# Side-chain replacements in an antibody Fv modelled against an archaeal TusA family protein

Target sequence: MLRPIGEEDDGCVEKSPQRHAIMGGATKPAPTHRLNVLGFHCPVPVMKTKEALLGLNKGDVLEVLADDPETRFDMPMVLGRTHHRLLEMQEEHGELRFLIEVDP

Starting design: VH: QVQLQQSGADLVRPGASVKLSCTASGFNVAVNFMHWVKQRPEQGLEWIGRIYPKSGTIKYAPKFQDKATLTADTSSNTAYLQLSSLTSEDTAVYYCGRGSNIDSWGQGTTLTVSS VL: DIVMTQSQKLMSTSVGDRVSITCKASQIVPQLLAWYQQKPGQSPKPLIYLASNRYTGVPDRFTGSGSGTDFTLTINNVQSDDLADYFCLQNNKNTATFGAGTKLELK

Modelled complex:
Amino acid sequence: MLRPIGEEDDGCVEKSPQRHAIMGGATKPAPTHRLNVLGFHCPVPVMKTKEALLGLNKGDVLEVLADDPETRFDMPMVLGRTHHRLLEMQEEHGELRFLIEVDP
Amino acid sequence: QVQLQQSGADLVRPGASVKLSCTASGFNVAVNFMHWVKQRPEQGLEWIGRIYPKSGTIKYAPKFQDKATLTADTSSNTAYLQLSSLTSEDTAVYYCGRGSNIDSWGQGTTLTVSS
Amino acid sequence: DIVMTQSQKLMSTSVGDRVSITCKASQIVPQLLAWYQQKPGQSPKPLIYLASNRYTGVPDRFTGSGSGTDFTLTINNVQSDDLADYFCLQNNKNTATFGAGTKLELK
């Protein structure tokens, strides 16, 4: 099935290159997977994140990229009802980056 | 490199209005939450509200709903707090703050309301 | 509206001690809990975000913990530079609320 070219990313989970980030003087785990939900609006970013997490394994680290500002409030609320751990939430240039540890 | 420069101290009479400013450098206010916080002497911090300028979404603490008006001018990269019908209870230091976690703070503006 | 309660308004301590400052929410809050340090005449300084993440430059002796309604800022090996007021903040989609603060002073 072909996607329309150009307007929005399809939200597919990708395997990410490993990188280490600094978290308040401690190294965070590098993401193992990436979900791109740029261009999507509430509630789609959290819905796709929940769906992606079901397909991942304990110890995986999902990086989620979003640009709907309401996601900064919705994501922690949704994850708070799960065993997943929100490791990071960064804001840069109107984009949000979440780092989620699967079922640690 | 992220900085928030607030307007200078102000002395105003009761009943007047005042507009405090917070000019950002190192980031674009249009795509950041901008917060305002009040601190009276010997009292704690009180959150006034926040604005997301790109969407125009504003939230106020209930206490400040009829006292404060938040605006922003993205062309000057500046956030504003307007306070109306000033009383002595509005005498305080006012801070602006940036981001989801309020991770950067201005230096504060001292407002004195006195007859 | 969510009330954040810091039951200890004043704590006396000595250099080298371990101190725990608590913050209790009136209802369950998500991980959007932050801690700030404030010294007289200064703006608040961010210490902790997402309940347990230290900002860059914050010493390792500062540790945030807790979830739900009960949150703690722990200072290990207290230094004289740590004497200040400490505030928690919850920040949800509707409002944000500060705790009333805890003053840490030297015995």

Phe73 lay at the centre of the site on the target, an archaeal sulfurtransferase of the TusA family, where both antibody chains met its aromatic ring. It belonged to a helical stretch that included Pro69, Arg72, Asp74 and Pro76, beside a strand running from Leu86 to Glu91. All structures and outcomes were computed, with each effect inferred by comparing predicted interfaces, and nothing was measured.

Heavy- and light-chain residues carry the prefixes H: and L:, and target residues have none. Numbering is sequential along each chain and follows no antibody scheme. Each trial was compared with the parent sequence, meaning the best design up to that point.

## L:P30V

L:Pro30, in CDR-L1, rested against Pro76. Its replacement with valine was predicted to boost binding, and the variant became the parent sequence. Valine kept that contact and also reached Met77, so wider nonpolar coverage of the helix probably explained the gain. It came despite H:Asp103 moving close to the like-charged Glu91.

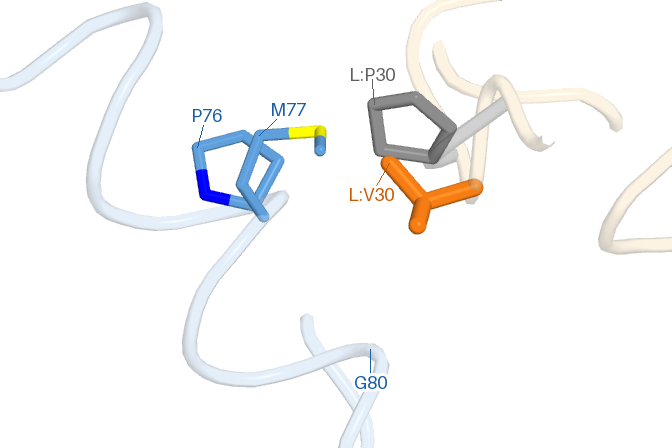
L:P30V beside Pro76, Met77 and Gly80, with the old side chain in gray, the new one in orange and target residues in blue. Dashes in these pictures mark polar contacts in a single prediction; some don't hold up in repeat predictions, and the text doesn't count them.

## L:N91E

L:Asn91, in CDR-L3, only grazed Phe73. With glutamate there, the modelled interaction got stronger, and the replacement was carried forward. L:Glu91 formed a salt bridge with Arg72 and lay against Phe73, while H:Asp103 no longer approached the target's Glu91. Giving the arginine an oppositely charged partner was the likely benefit, perhaps helped by relief of that repulsion.

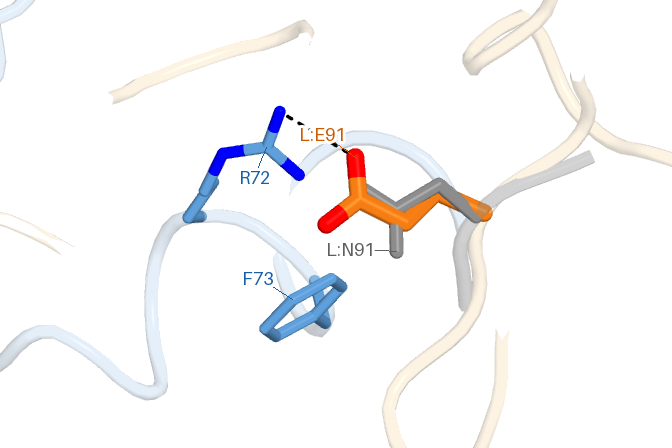
L:N91E with the target's Arg72 and Phe73.

## H:S100W

H:Ser100, in CDR-H3, lay against Arg72 and hydrogen-bonded to it and to Glu91, engaging the latter through its backbone as well. Tryptophan was predicted to be very damaging and was not kept. The indole contacted Met23, Arg72 and Met89, but the hydrogen bonds vanished, the pose shifted and L:Glu91 lost its salt bridge. The ring was probably too bulky for this polar spot.

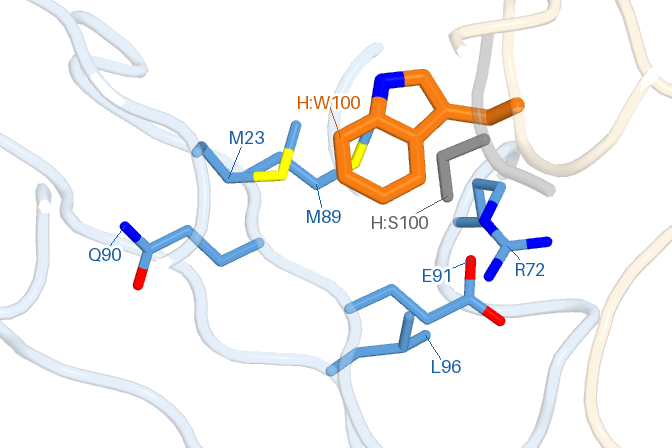
H:S100W among Met23, Arg72, Met89 and Glu91.

## H:Y52I

H:Tyr52, in CDR-H2, sat against Pro69. The isoleucine variant was predicted to bind more weakly, so tyrosine stayed. Isoleucine still touched Pro69, and the contacts alone did not explain the loss. A flat aromatic face may cover a proline ring better than a branched side chain does.

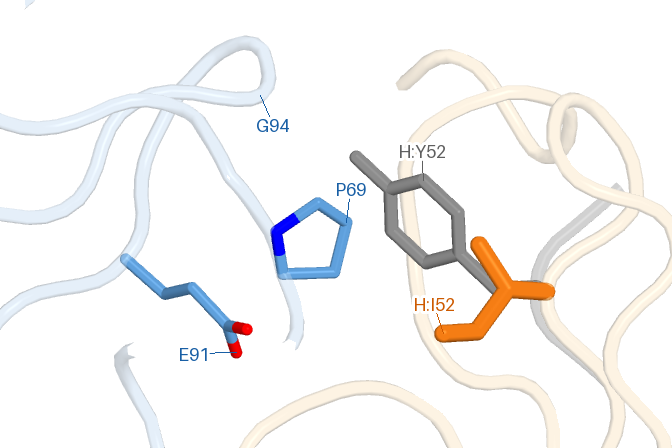
H:Y52I near Pro69, Glu91 and Gly94.

## H:S100I

Isoleucine replaced H:Ser100, the hydrogen-bonding partner of Arg72 and Glu91. This was predicted to diminish binding, and the parent sequence was retained. Isoleucine touched Arg72, Met89 and Glu91 but made none of the serine's hydrogen bonds. As with tryptophan, nonpolar contact apparently could not compensate for lost polar bonds to these charged residues.

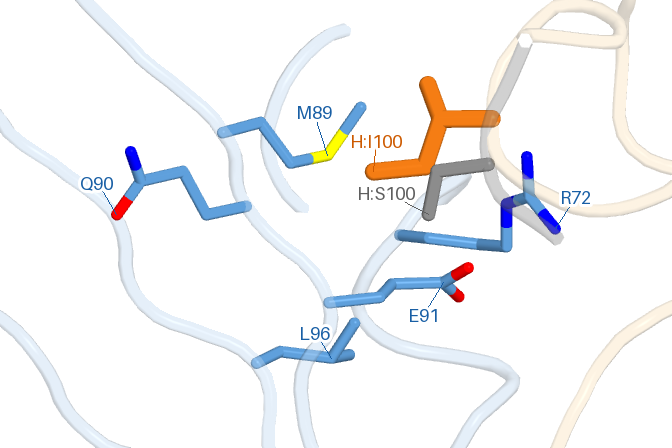
H:S100I with Arg72, Met89 and Glu91.

## H:N32G

H:Asn32, in CDR-H1, made only marginal contact with Glu91. Glycine was predicted to be tolerated but offered no advantage and was not adopted. The faint contact persisted, suggesting that the asparagine side chain contributed little.

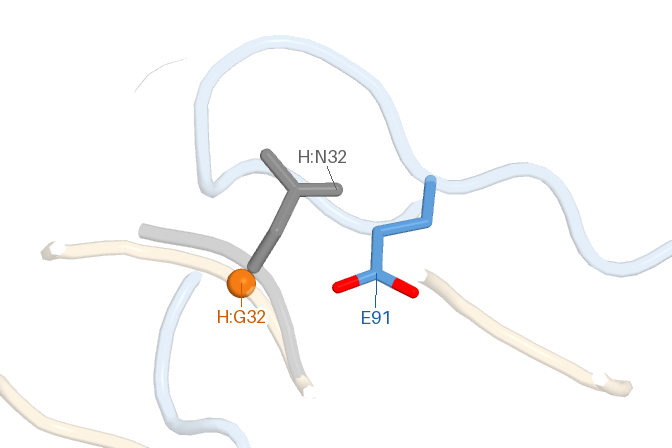
H:N32G beside the target's Glu91.

## H:F33Y, H:S55T, H:S100G and H:I102L

H:Phe33, in CDR-H1, lay against Pro69, Arg72 and Phe73, and H:Ser100 bonded to Arg72 and Glu91. H:Ser55 in CDR-H2 and H:Ile102 in CDR-H3 had no consistent contact with the target. Together, the four replacements were predicted to be advantageous, and all entered the parent sequence.

H:Tyr33 preserved the ring's contacts and added a hydrogen bond to the Pro69 backbone. H:Gly100 bonded to both Arg72 and Glu91 through its own backbone, without needing a side chain. H:Thr55 brushed Pro69, and H:Leu102 remained out of contact. The tyrosine hydroxyl and the close approach of glycine were plausible contributors, but neither was tested alone.

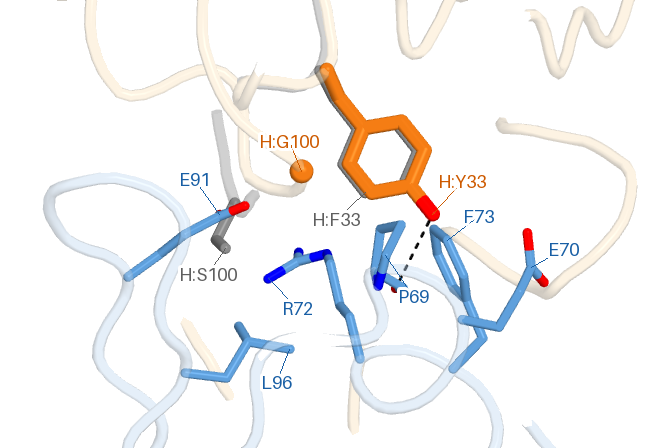
H:F33Y and H:S100G with Pro69, Arg72, Phe73 and Glu91.

## L:N53E

L:Asn53, in CDR-L2, hydrogen-bonded to Glu88 and the backbone of Leu87. The glutamate variant was predicted to bind far more weakly and was discarded. It gained a salt bridge with Lys28 but lost both bonds to the strand. An amide can donate hydrogen bonds, whereas a carboxylate cannot and may also have been repelled by Glu88.

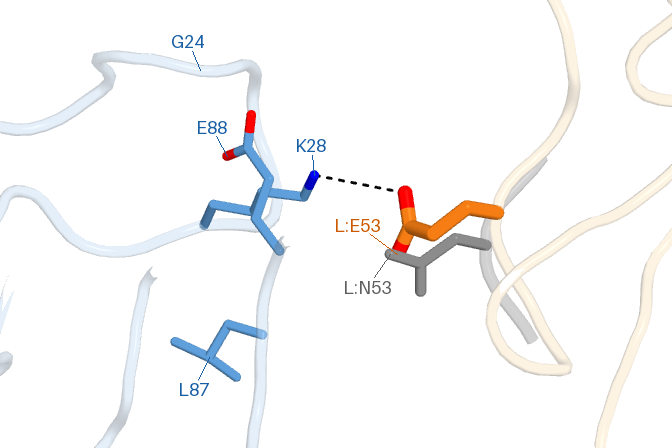
L:N53E near Lys28, Leu87 and Glu88.

## H:G100K, L:V30F, L:L32D and L:R54H

H:Gly100 bonded to Arg72 and Glu91. In CDR-L1, L:Val30 covered Pro76 and Met77, and L:Leu32 covered Phe73 and Pro76, while L:Arg54 in CDR-L2 made no lasting contact. The combination was predicted to be highly harmful and was dropped. No reliable binding arrangement emerged, so new contacts could not be assigned. Lysine crowding Arg72 and aspartate facing a nonpolar patch were possible causes, though the loss could not be traced to any one replacement.

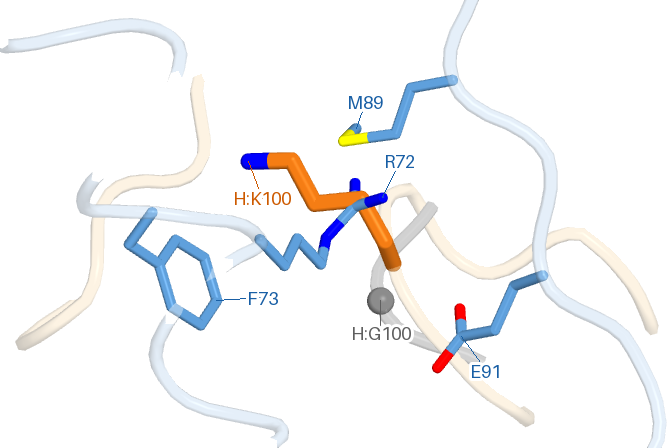
H:G100K laid onto the parent's pose, with Arg72, Phe73, Met89 and Glu91.

## H:R50K, H:T55I, H:N101P and L:Y49N

H:Arg50, in CDR-H2, lay against Phe73, and the framework residue L:Tyr49 both rested on Glu88 and hydrogen-bonded to it. H:Thr55 brushed Pro69, as H:Asn101 in CDR-H3 did Arg72. With all four replaced, the modelled interaction got much weaker, and none was kept. The antibody could not be placed on the target with confidence. Removing the tyrosine ring or constraining CDR-H3 with proline might have contributed, but the effects were not separable.

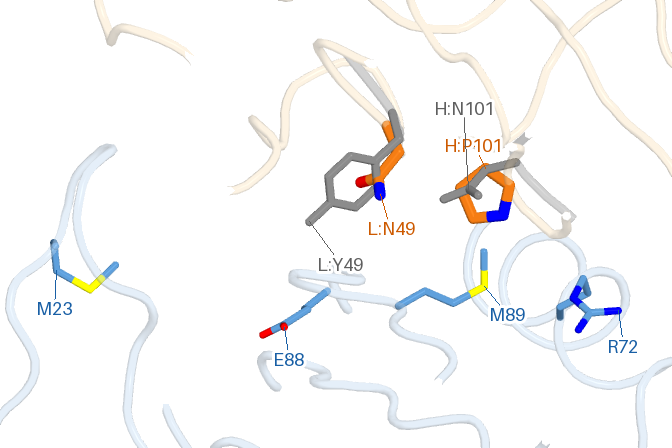
L:Y49N and H:N101P with Met23, Arg72, Glu88 and Met89.

## L:L32S

L:Leu32 spanned the nonpolar rings of Phe73 and Pro76. Serine was predicted to diminish binding sharply, so leucine remained. The serine only skimmed Pro76, and L:Lys93 in CDR-L3 lost its salt bridge with Asp74. A small polar side chain probably left the patch uncovered and loosened the neighbouring contacts.

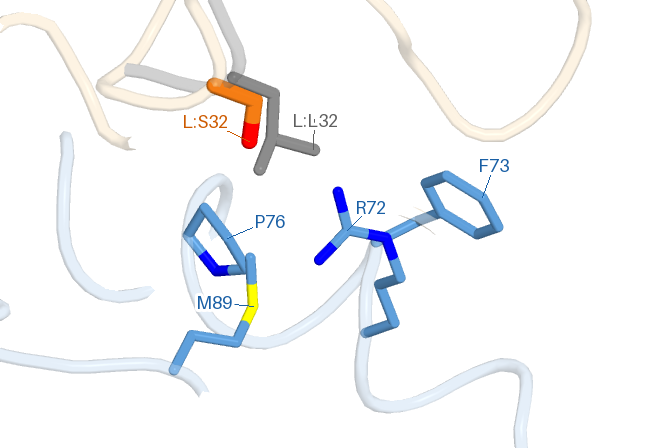
L:L32S beside Arg72, Phe73, Pro76 and Met89.

## H:T57S

H:Thr57, in CDR-H2, was in slight contact with Glu70. Serine was predicted to be harmless, with no gain, and the parent sequence stood. The same light contact remained, so the threonine methyl group seemed dispensable.

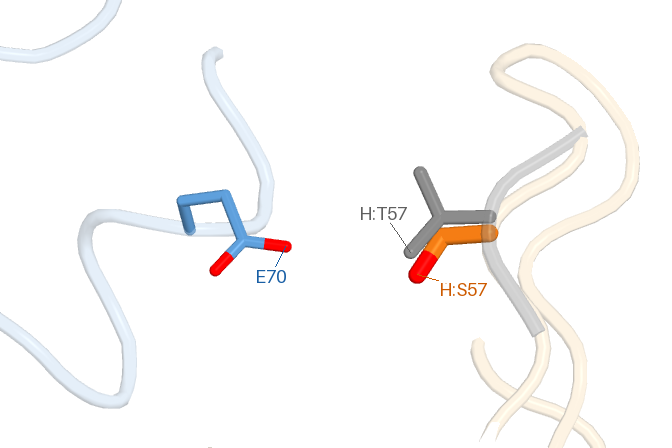
H:T57S next to Glu70.

## H:T55M

H:Thr55 lay at the fringe of the interface, just reaching Pro69. Methionine left predicted binding essentially unchanged and was not carried forward. It made fuller contact with Pro69, but the cost of ordering a long, flexible side chain may have offset this.

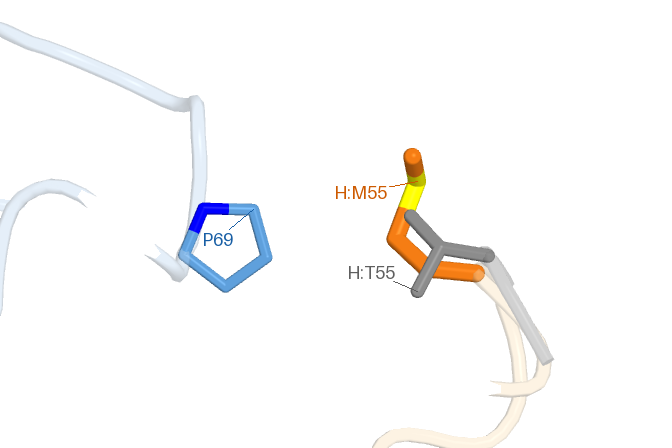
H:T55M next to Pro69.

## L:E91W

L:Glu91 held the salt bridge to Arg72. With tryptophan in its place, the design was predicted to bind much more weakly, and glutamate was retained. The indole lay against Arg72 and Phe73, and L:Leu50 in CDR-L2 gained contact with Leu86, but the salt bridge was gone. Since glutamate had also outperformed asparagine, charge pairing appeared to matter more here than contact area.

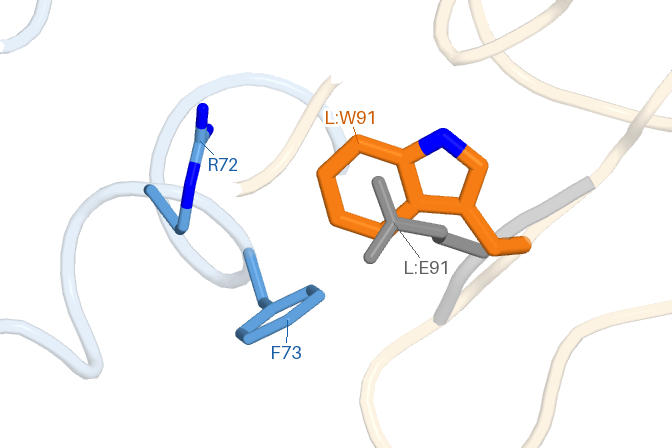
L:E91W with Arg72 and Phe73.

## H:R50I

H:Arg50 flanked the ring of Phe73. Isoleucine was predicted to be severely damaging and was rejected. It still touched Phe73, but L:Leu32 and L:Lys93 no longer did. New contacts of H:Tyr33 with Glu91 and Leu96, and of H:Thr55 with Pro69, did not compensate. The long arginine, whose charged end can interact favorably with aromatic rings, may have helped seat Phe73 between the two chains.

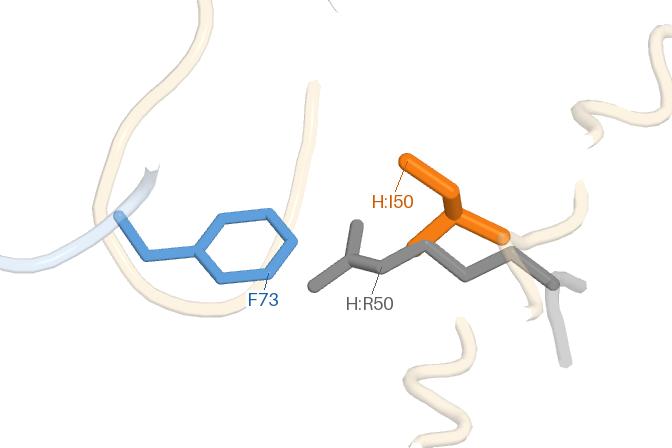
H:R50I beside Phe73.

## L:N92T

L:Asn92, in CDR-L3, only glanced off Phe73. Threonine was predicted to be tolerated without improving binding, and asparagine stayed. The contact remained just as slight, consistent with a peripheral role for this side chain.

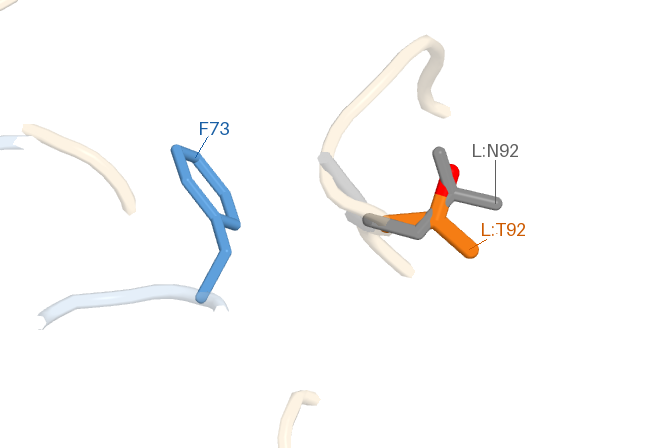
L:N92T beside Phe73.

## H:A30S, H:N32S, H:G100S and H:N101F

In the parent sequence, H:Ala30 and H:Asn32 of CDR-H1 had no persistent contact with the target. H:Gly100 bonded to Arg72 and Glu91, and H:Asn101 grazed Arg72. The modelled interaction got weaker with these replacements, which were not kept.

H:Ser100 bonded to Glu91 through both side chain and backbone, but no longer to Arg72. H:Phe101 met Met89, H:Ser32 brushed Glu91, H:Ser30 stayed clear and L:Leu50 gained contact with Leu86. Losing the bond to Arg72 may have mattered, but serine had made such a bond in earlier designs and could not be blamed alone.

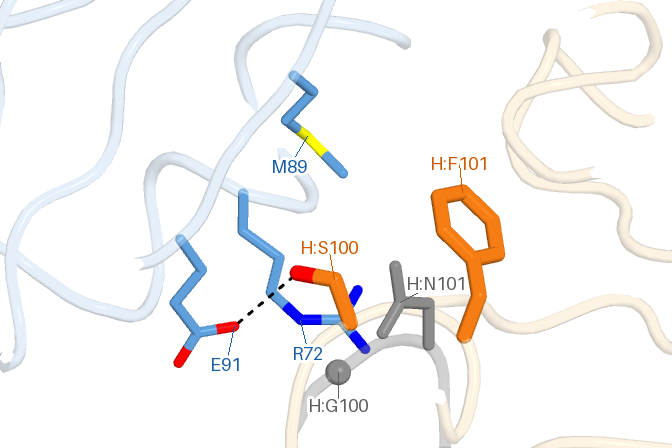
H:G100S and H:N101F with Arg72, Met89 and Glu91.

## The final design

The best design combined L:P30V, L:N91E, H:F33Y, H:S55T, H:S100G and H:I102L. It was predicted to bind far more tightly than the starting design, and its interface was modelled with confidence.

Final sequence: VH: QVQLQQSGADLVRPGASVKLSCTASGFNVAVNYMHWVKQRPEQGLEWIGRIYPKTGTIKYAPKFQDKATLTADTSSNTAYLQLSSLTSEDTAVYYCGRGGNLDSWGQGTTLTVSS VL: DIVMTQSQKLMSTSVGDRVSITCKASQIVVQLLAWYQQKPGQSPKPLIYLASNRYTGVPDRFTGSGSGTDFTLTINNVQSDDLADYFCLQENKNTATFGAGTKLELK

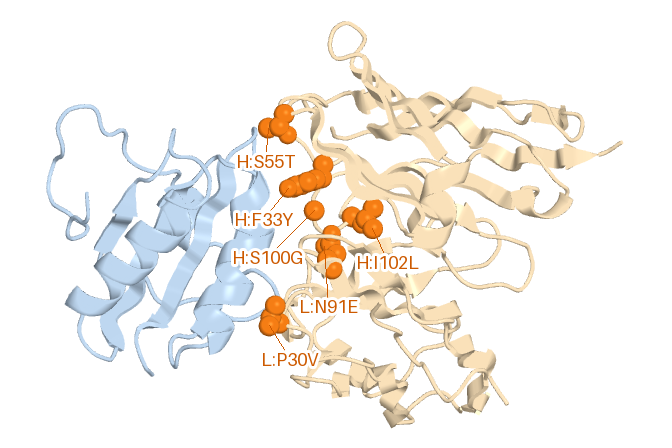
The whole final complex, with the target in pale blue, the binder in pale orange and side chains that differ from the start as orange spheres.

## What the predictions favored at this site

Around Arg72, the predictions favored an acidic partner at L:91 and a small residue at H:100 able to hydrogen-bond to both Arg72 and the target's Glu91. Along the helix, they favored nonpolar cover, with leucine at L:32 over Phe73 and Pro76, valine at L:30 reaching Met77, and tyrosine at H:52 against Pro69. Arginine was preferred at H:50 beside Phe73. Tyrosine at H:33 added a bond to Pro69, although its benefit was seen only in combination.

On the strand, the predictions favored the neutral amide of L:Asn53 facing Leu87 and Glu88. The final interface also retained L:Tyr49 and L:Leu50 against Glu88, L:Gln31 bonded to the Leu86 backbone and L:Lys93 paired with Asp74, none of which was varied alone. Single replacements at the peripheral H:32, H:55, H:57 and L:92 made little difference.

The predictions argued against bulky nonpolar side chains at H:100 or L:91, an acid at L:53, a small polar residue at L:32, and isoleucine at H:50 or H:52. Added contact area did not make up for broken hydrogen bonds or a lost salt bridge around Arg72.